The target is a barstar (barnase inhibitor) superfamily protein from Rhodobacterales, possibly a single domain of it. The site is a mostly helical surface, bordered by loops, that mixes charged and hydrophobic side chains.

Target sequence: MLRKVAIDCLAIQDWETFHDAFEQAFGFPGWYGRNLNAWIDCMTHLDEDGMSDFKALPDEIVILELSNANELKRIAPDILTATLEMTAFCNWRRAERGDPPLLLVSCYA

Starting antibody Fv: VH: QVQLVQSGAEVKKPGSSVKVSCKASGGTLSDSTISWVRQAPGQGLEWMGGIIPKYGEANYAQKFQGRVTITADESTSTAYMELSSLRSEDTAVYYCARESYSLFGALDIWGQGTMVTVSS VL: DIQMTQSPSTLSASVGDRVTITCRASRDIRNYLAWYQQKPGKAPKLLIYLADTLQSGVPSRFSGSGSGTEFTLTISSLQPDDFATYYCQQDLMRDELTFGGGTKVEIK

Computed backbone of the complex, before any changes:
Amino acid sequence: MLRKVAIDCLAIQDWETFHDAFEQAFGFPGWYGRNLNAWIDCMTHLDEDGMSDFKALPDEIVILELSNANELKRIAPDILTATLEMTAFCNWRRAERGDPPLLLVSCYA
Amino acid sequence: QVQLVQSGAEVKKPGSSVKVSCKASGGTLSDSTISWVRQAPGQGLEWMGGIIPKYGEANYAQKFQGRVTITADESTSTAYMELSSLRSEDTAVYYCARESYSLFGALDIWGQGTMVTVSS
Amino acid sequence: DIQMTQSPSTLSASVGDRVTITCRASRDIRNYLAWYQQKPGKAPKLLIYLADTLQSGVPSRFSGSGSGTEFTLTISSLQPDDFATYYCQQDLMRDELTFGGGTKVEIK
Repeated sequence: MLRKVAIDCLAIQDWETFHDAFEQAFGFPGWYGRNLNAWIDCMTHLDEDGMSDFKALPDEIVILELSNANELKRIAPDILTATLEMTAFCNWRRAERGDPPLLLVSCYA
Repeated sequence: QVQLVQSGAEVKKPGSSVKVSCKASGGTLSDSTISWVRQAPGQGLEWMGGIIPKYGEANYAQKFQGRVTITADESTSTAYMELSSLRSEDTAVYYCARESYSLFGALDIWGQGTMVTVSS
Repeated sequence: DIQMTQSPSTLSASVGDRVTITCRASRDIRNYLAWYQQKPGKAPKLLIYLADTLQSGVPSRFSGSGSGTEFTLTISSLQPDDFATYYCQQDLMRDELTFGGGTKVEIK
């Protein structure tokens, strides 16, 4: 089944607000390091207990709905590009260990 | 075959800094993470930090926060680790190591190591 | 920070012995565990990743097992080339890599 999580890109202007937006949306753990490796670790394991408040159920795919992505593309295109690349990397990490992909990105630009 | 080649051994005085280089040959640093791991004589392995060269983003072990700087130059396929305010207990072999995509955090390629000796 | 505790710190064994080394994590790390072999004066060499998958070129006498918090490296029949120090390493949190303290396998 598909489970949608909305990220309003108007709330993102830099890496600090990037981390704020995702931490709030998924409830990253209290030890979240607010760096890209930490983001990758959290997003790779959204189907596991003990990582984030959010937990994807078996057979769920998480749709990241990036609303207002055209504004993020204008203001901080490197952040938008990195978000797409890191999401693909999370799925690739899962595939290499034999797990199904977890993340889809939906954005309007 | 990718190899990591590190700069040569160094002898340093207390209070100084050292910068060790780690160059990838036969490949690139793209889409990998480079870690720095040290080993004092007769001791175990200690992770110092790492960098994602593609994004230029480094993170550091808490013990070294404030004394270590890790950088990368993707155009030369070279990573650097600089440790400041050296003390005698920083005498160690310093390794760089690559995480391959297919090995998921395992460090599959290691540099030959750089001996840094801190003595007065 | 995820602490990795290895045991024993040293063991003496003879060629042909079955050797077992244990690694414990301070929290559930699933199967995000690697094993390394290190000989004096050399860089560590990756043996096993994802707890039980042998790196290319590693002899089949090496095997890994475990998940969660308890992990084991086994050498089914110790060979002369296997006298070395072995380290486990967790990689669940890539911004917090940690190694075990090491296990030195010595000739009896």

All structures and binding outcomes here are computed, not measured. Binder residues are marked HC (heavy chain) or LC (light chain), and unmarked residues belong to the target. Numbering is sequential along each chain.

## Trial 1

With HC E57T, the binder is predicted to bind less tightly. In CDR-H2, HC E57 lies against N35 and L36 and hydrogen-bonds to the L36 backbone. Threonine may be too short to do this, but the variant has no reliable placement. The starting design stays.

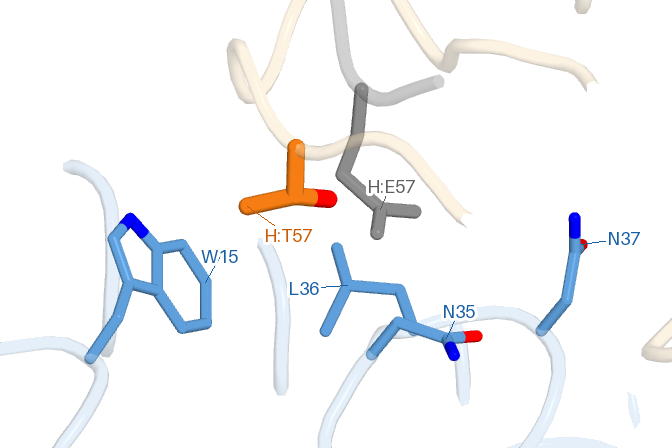
HC E57T near target N35, L36 and N37, with the old side chain gray, the new one orange and target residues blue. Here and below, any dashes link polar atoms that lie close in one sampled model; the text follows the consensus of the predictions, so the two can differ.

## Trial 2

The HC Y55L + HC Y101L variant is predicted to bind far less tightly than the best design so far. HC Y55 covers L36, A82 and M86 and hydrogen-bonds to E85, while HC Y101 in CDR-H3 meets F89 and W92. Leucine lacks both ring and hydroxyl. The variant's position is uncertain, and neither edit can be blamed alone. Both are dropped.

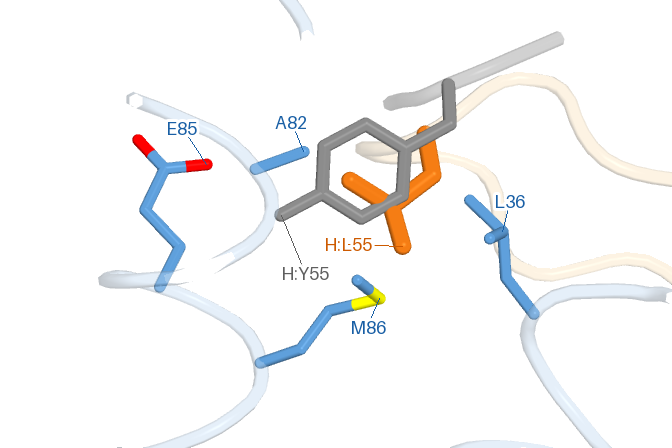
HC Y55L with target L36, A82, E85 and M86.

## Trial 3

With HC S102N + LC R94D, the modelled interaction suffers greatly. HC S102 only grazes W92 and E96, whereas LC R94 in CDR-L3 hydrogen-bonds to N37 and, through its backbone, to D41. An aspartate there might repel D41, though no dependable structure emerges to show it. Neither edit is kept.

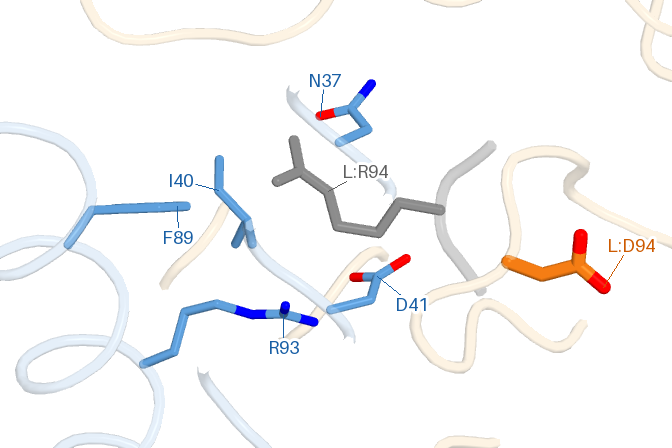
LC R94D, laid onto the earlier pose, with target N37, D41 and R93.

## Trial 4

LC Y32L + LC R94Y is flagged for a large predicted affinity loss. LC Y32 in CDR-L1 contacts and hydrogen-bonds to H45 and R97, and leucine cannot form those bonds. Tyrosine at LC 94 may also fit poorly beside N37 and D41. The variant cannot be placed with confidence and is discarded.

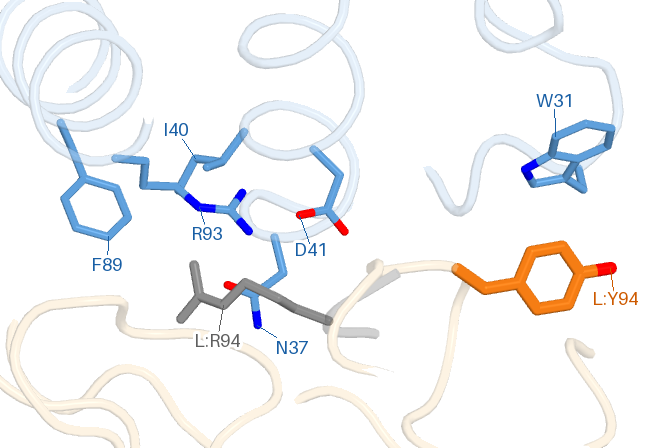
LC R94Y, laid onto the earlier pose, with target N37, D41 and F89.

## Trial 5

For HC I52T, predicted binding deteriorates sharply. HC I52 rests against N37, and the smaller, polar threonine leaves the docking uncertain. That contact hardly explains so large a loss, so isoleucine may also support the shape of CDR-H2. It is retained.

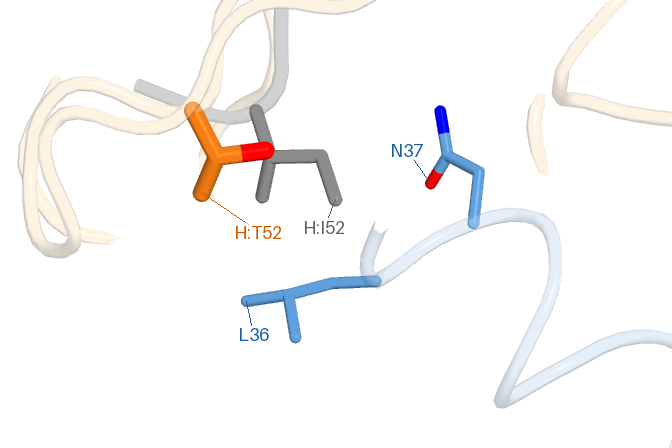
HC I52T with target L36 and N37.

## Trial 6

Predicted binding with LC L92Y improves greatly. Tyrosine keeps leucine's contact with H45, and its backbone now hydrogen-bonds to H45 and R93. R97 gains a salt bridge from LC D91 and hydrogen bonds involving HC F104 and LC N31. Some contacts lapse, including the LC Y32 hydrogen bond to H45. The larger ring seems to reseat the surrounding loops, and this becomes the best design so far.

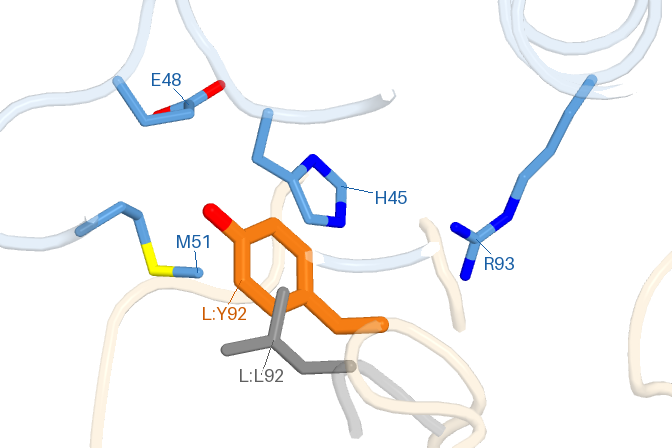
LC L92Y with target H45, E48, M51 and R93.

## Trial 7

With HC F104P + LC Y32E, the binder is predicted to bind much less tightly. HC F104 touches E96 and makes a backbone hydrogen bond to R97, while proline only brushes R93 and R97. LC Y32 lies against H45, R93 and R97, but glutamate scarcely reaches H45, despite a charge that might suit the arginines. Nearby hydrogen bonds also disappear, and the pair is dropped.

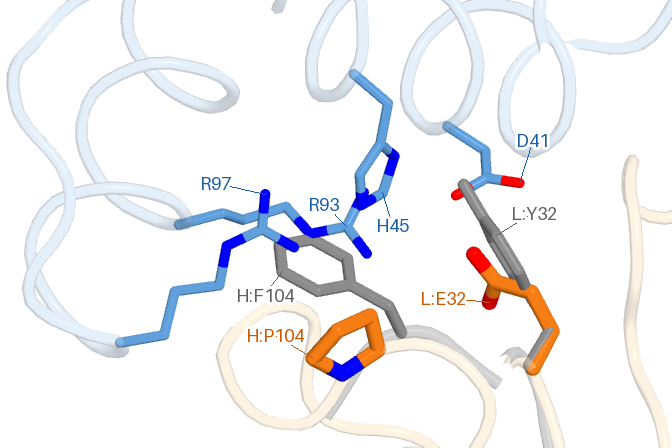
LC Y32E + HC F104P, with the old binder laid onto the new pose, near target H45, R93 and R97.

## Trial 8

The HC Y101W + LC D95E variant is expected to bind far less tightly than the best design so far. Tryptophan keeps the F89 contact and adds N37, I40 and R93. Glutamate touches W31 but gives up LC D95's contacts with N35, A38 and D41. The binder shifts, losing hydrogen bonds to R97 and a salt bridge to D99, which plausibly outweighs the gains. Neither edit is kept.

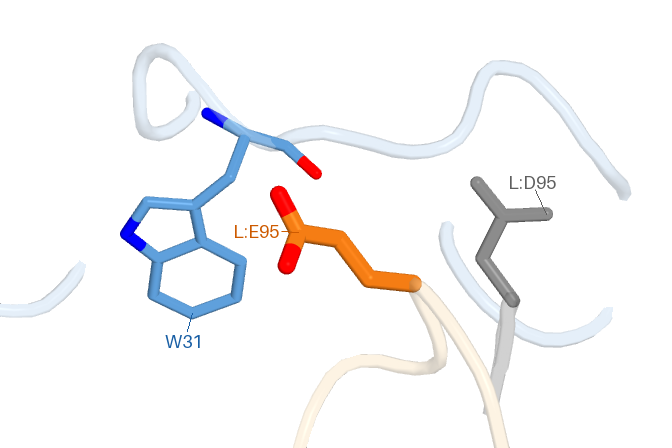
LC D95E, with the old binder laid onto the new pose, beside target W31.

## Trial 9

With HC F104P + LC R94L, the modelled interaction benefits. Proline trades the E96 contact for F89 and keeps the backbone hydrogen bond to R97. Leucine loses arginine's hydrogen bond to N37 and its F89 contact, but still meets N37 and R93 and keeps the backbone bond to D41. Removing a positive charge beside R93 may help, though neither edit is isolated. Both are carried forward, and proline's tolerance here points to LC Y32E as the likelier problem in trial 7.

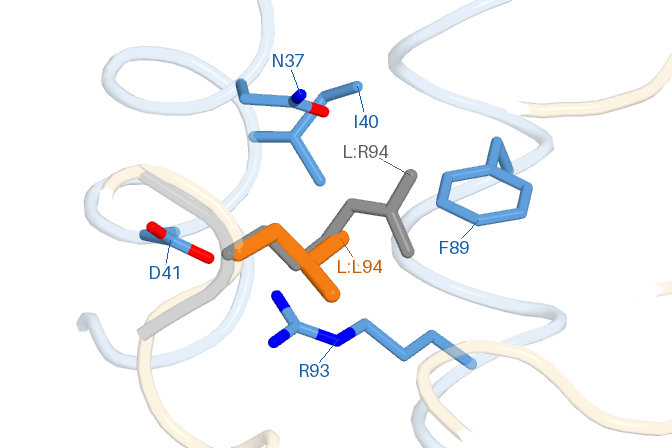
LC R94L with target N37, D41, F89 and R93.

## Trial 10

LC Y92W + LC L94A is flagged for a possible loss of predicted affinity. Tryptophan keeps the H45 contact and backbone bonds but exchanges M51 for E48. Alanine retains only the backbone bond to D41, apparently too small to reach N37 and R93. The pair is rejected.

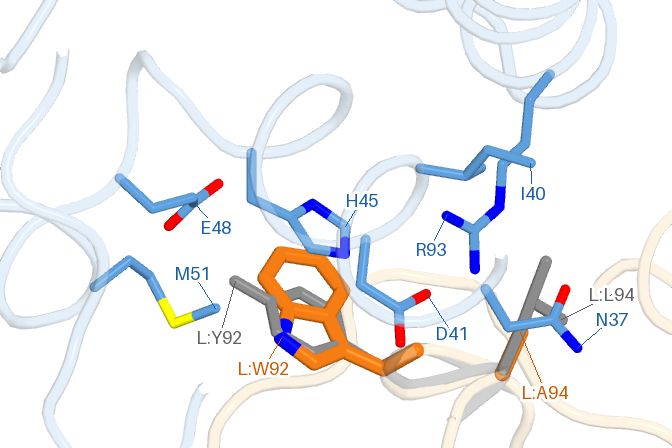
LC Y92W + LC L94A with target N37, H45, M51 and R93.

## Trial 11

For LC Y92L, predicted binding deteriorates. The restored leucine still touches H45 and makes the backbone bonds to H45 and R93, so these do not require tyrosine. It loses M51, suggesting that the ring's reach contributes. Tyrosine stays.

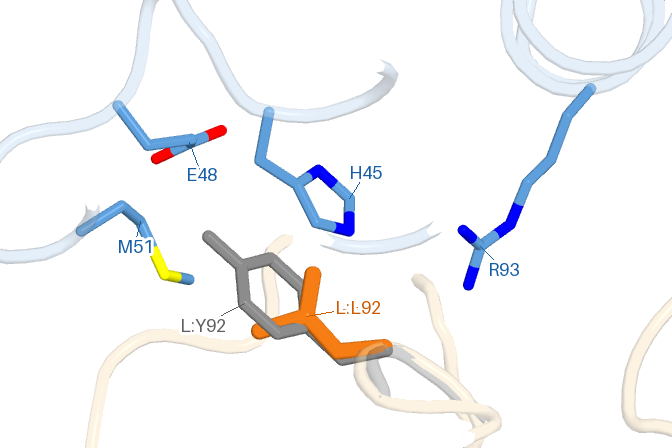
LC Y92L with target H45, M51 and R93.

## Trial 12

Predicted binding with LC R27I + LC Y32F worsens. LC R27 only skims G50 and M51, and isoleucine makes no lasting contact. Phenylalanine meets H45 and R97 just as tyrosine does. The contacts leave the loss unexplained, and both edits are dropped.

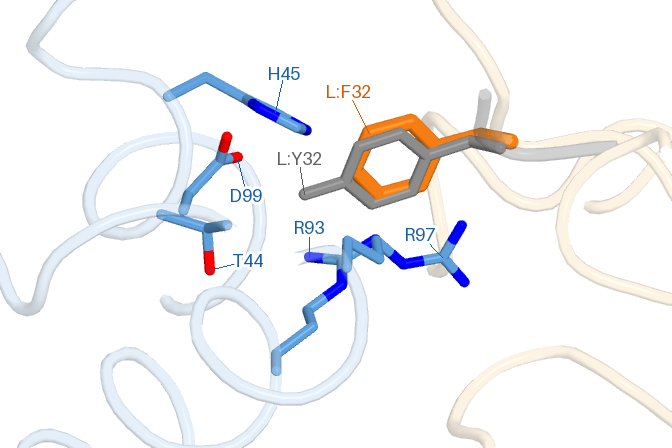
LC Y32F with target H45, R93 and R97.

## Trial 13

With LC R30D + LC L94V, the binder is predicted to bind less tightly. LC R30 forms salt bridges with E48 and D99, whereas aspartate breaks them and brings a like charge near D99. The shorter valine keeps N37 and D41 but loses R93. Either change could be costly, and neither is kept.

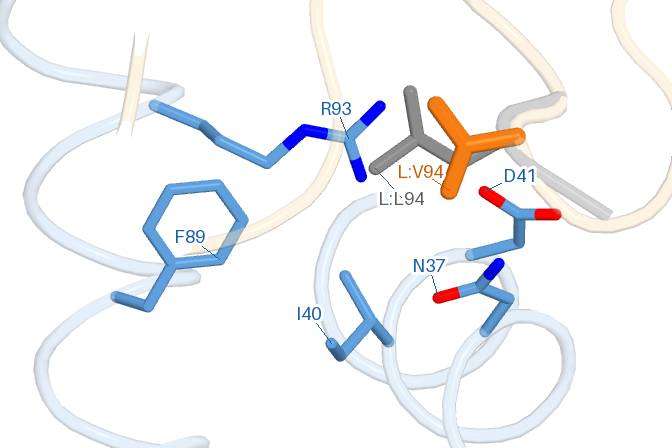
LC L94V with target N37, D41 and R93.

## Trial 14

The LC L94S variant is predicted to bind far less tightly than the best design so far. Small, polar serine probably cannot fill leucine's space against N37 and R93, although the resulting arrangement is too uncertain to confirm this. Leucine stays.

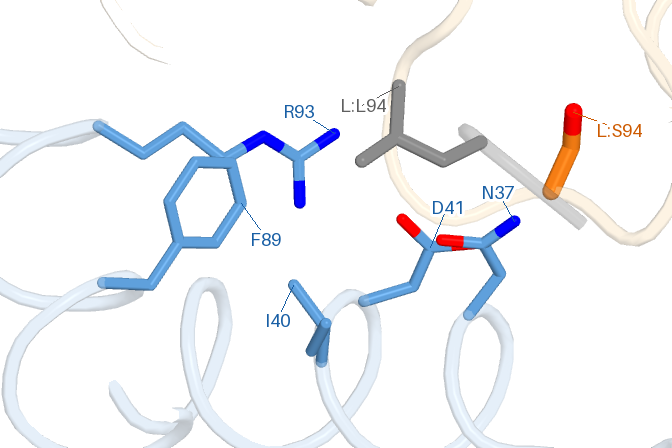
LC L94S, laid onto the earlier pose, with target N37, D41 and R93.

## Trial 15

With LC R30Y + LC M93L, the modelled interaction suffers. Tyrosine lies against R97 instead of pairing with E48 and D99, and leucine keeps methionine's W31 and D41 contacts but misses M51. R97 also loses its bonds to HC P104 and LC D91. New contacts elsewhere with N37 and E48 do not seem to compensate, and the pair is dropped.

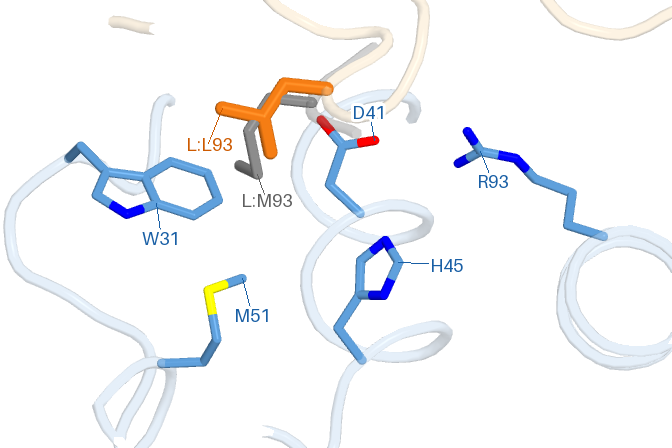
LC M93L with target W31, D41 and M51.

## Trial 16

LC L94H is flagged for a large predicted affinity loss. Histidine adds hydrogen bonds to D41 and R93 but gives up leucine's nonpolar contact with R93. Neighbouring LC D95 loses its bond to N35 and sits close to the like-charged D41. The new bonds may not repay this disturbance and the burial of a polar ring, so leucine remains.

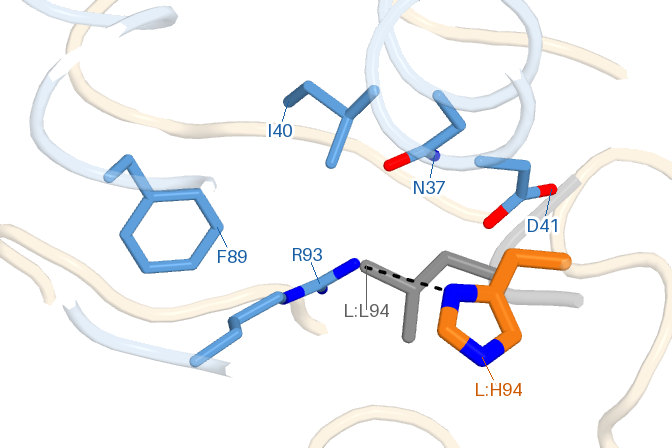
LC L94H with target N37, D41 and R93.

## Trial 17

For HC Y101N + HC S102G, predicted binding holds about steady. Asparagine loses the backbone hydrogen bond from HC Y101 to W92, and glycine grazes W92 and E96 as serine does. These side chains appear to add little in this design, and the edits are not adopted.

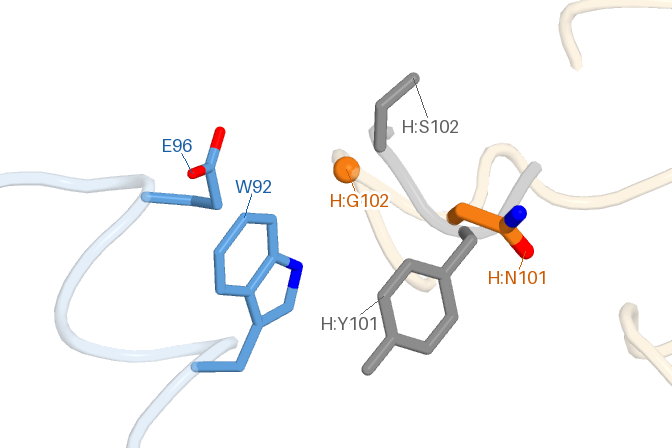
HC S102G + HC Y101N with target W92 and E96.

## Trial 18

Predicted binding with LC R30K + LC L50G improves. Lysine preserves the salt bridges to E48 and D99 and lies closer against E48, though it also nears the target's positive R94. Glycine in CDR-L2 gives up leucine's contact with R97, perhaps making room for LC N31, which now touches R97 and hydrogen-bonds to its backbone. HC P104 also gains W92. Credit cannot be divided, and both edits are kept.

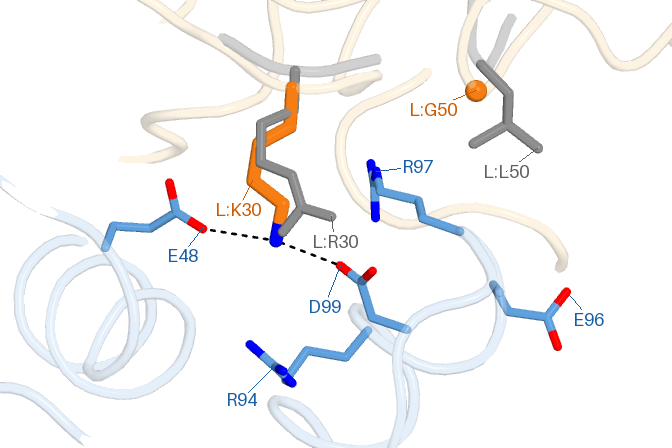
LC R30K + LC L50G with target E48, R94, R97 and D99.

## The best design and what the target favors

The best design carries HC F104P + LC R30K + LC L50G + LC L92Y + LC R94L. It is predicted to bind far more tightly than the start, with a confidently modelled interface.

Final sequence: VH: QVQLVQSGAEVKKPGSSVKVSCKASGGTLSDSTISWVRQAPGQGLEWMGGIIPKYGEANYAQKFQGRVTITADESTSTAYMELSSLRSEDTAVYYCARESYSLPGALDIWGQGTMVTVSS VL: DIQMTQSPSTLSASVGDRVTITCRASRDIKNYLAWYQQKPGKAPKLLIYGADTLQSGVPSRFSGSGSGTEFTLTISSLQPDDFATYYCQQDYMLDELTFGGGTKVEIK

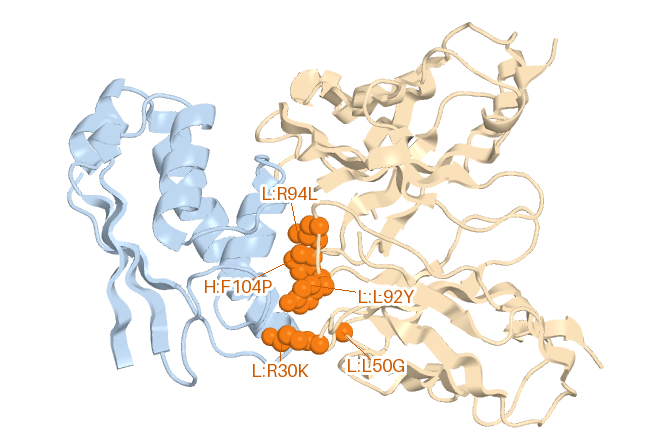
The final complex, with the target pale blue, the binder pale orange and side chains that differ from the start as orange spheres.

The clearest predicted preferences lie in CDR-L3: tyrosine at LC 92 against H45, and leucine at LC 94 between N37 and R93. Serine and histidine at LC 94 each fare much worse. Evidence from paired edits favors a positive side chain at LC 30 for E48 and D99, tyrosine at LC 32 against H45 and R97, and methionine and aspartate at LC 93 and LC 95. R97 is held by LC D91, LC N31 and the HC P104 backbone, and compact residues at HC 104 and LC 50 fit around it.

On the heavy chain, the predictions favor keeping HC I52 and HC E57, and probably HC Y55 over the L36, A82 and M86 patch, with HC K54 paired to E85. HC 101 and HC 102 tolerate smaller residues in the one such pair tested on the improved design. The changes to avoid are threonine at HC 52 or HC 57, small or polar replacements for LC L94, probably acidic residues at LC 30 or LC 32, and added contacts that displace the bonds to R97.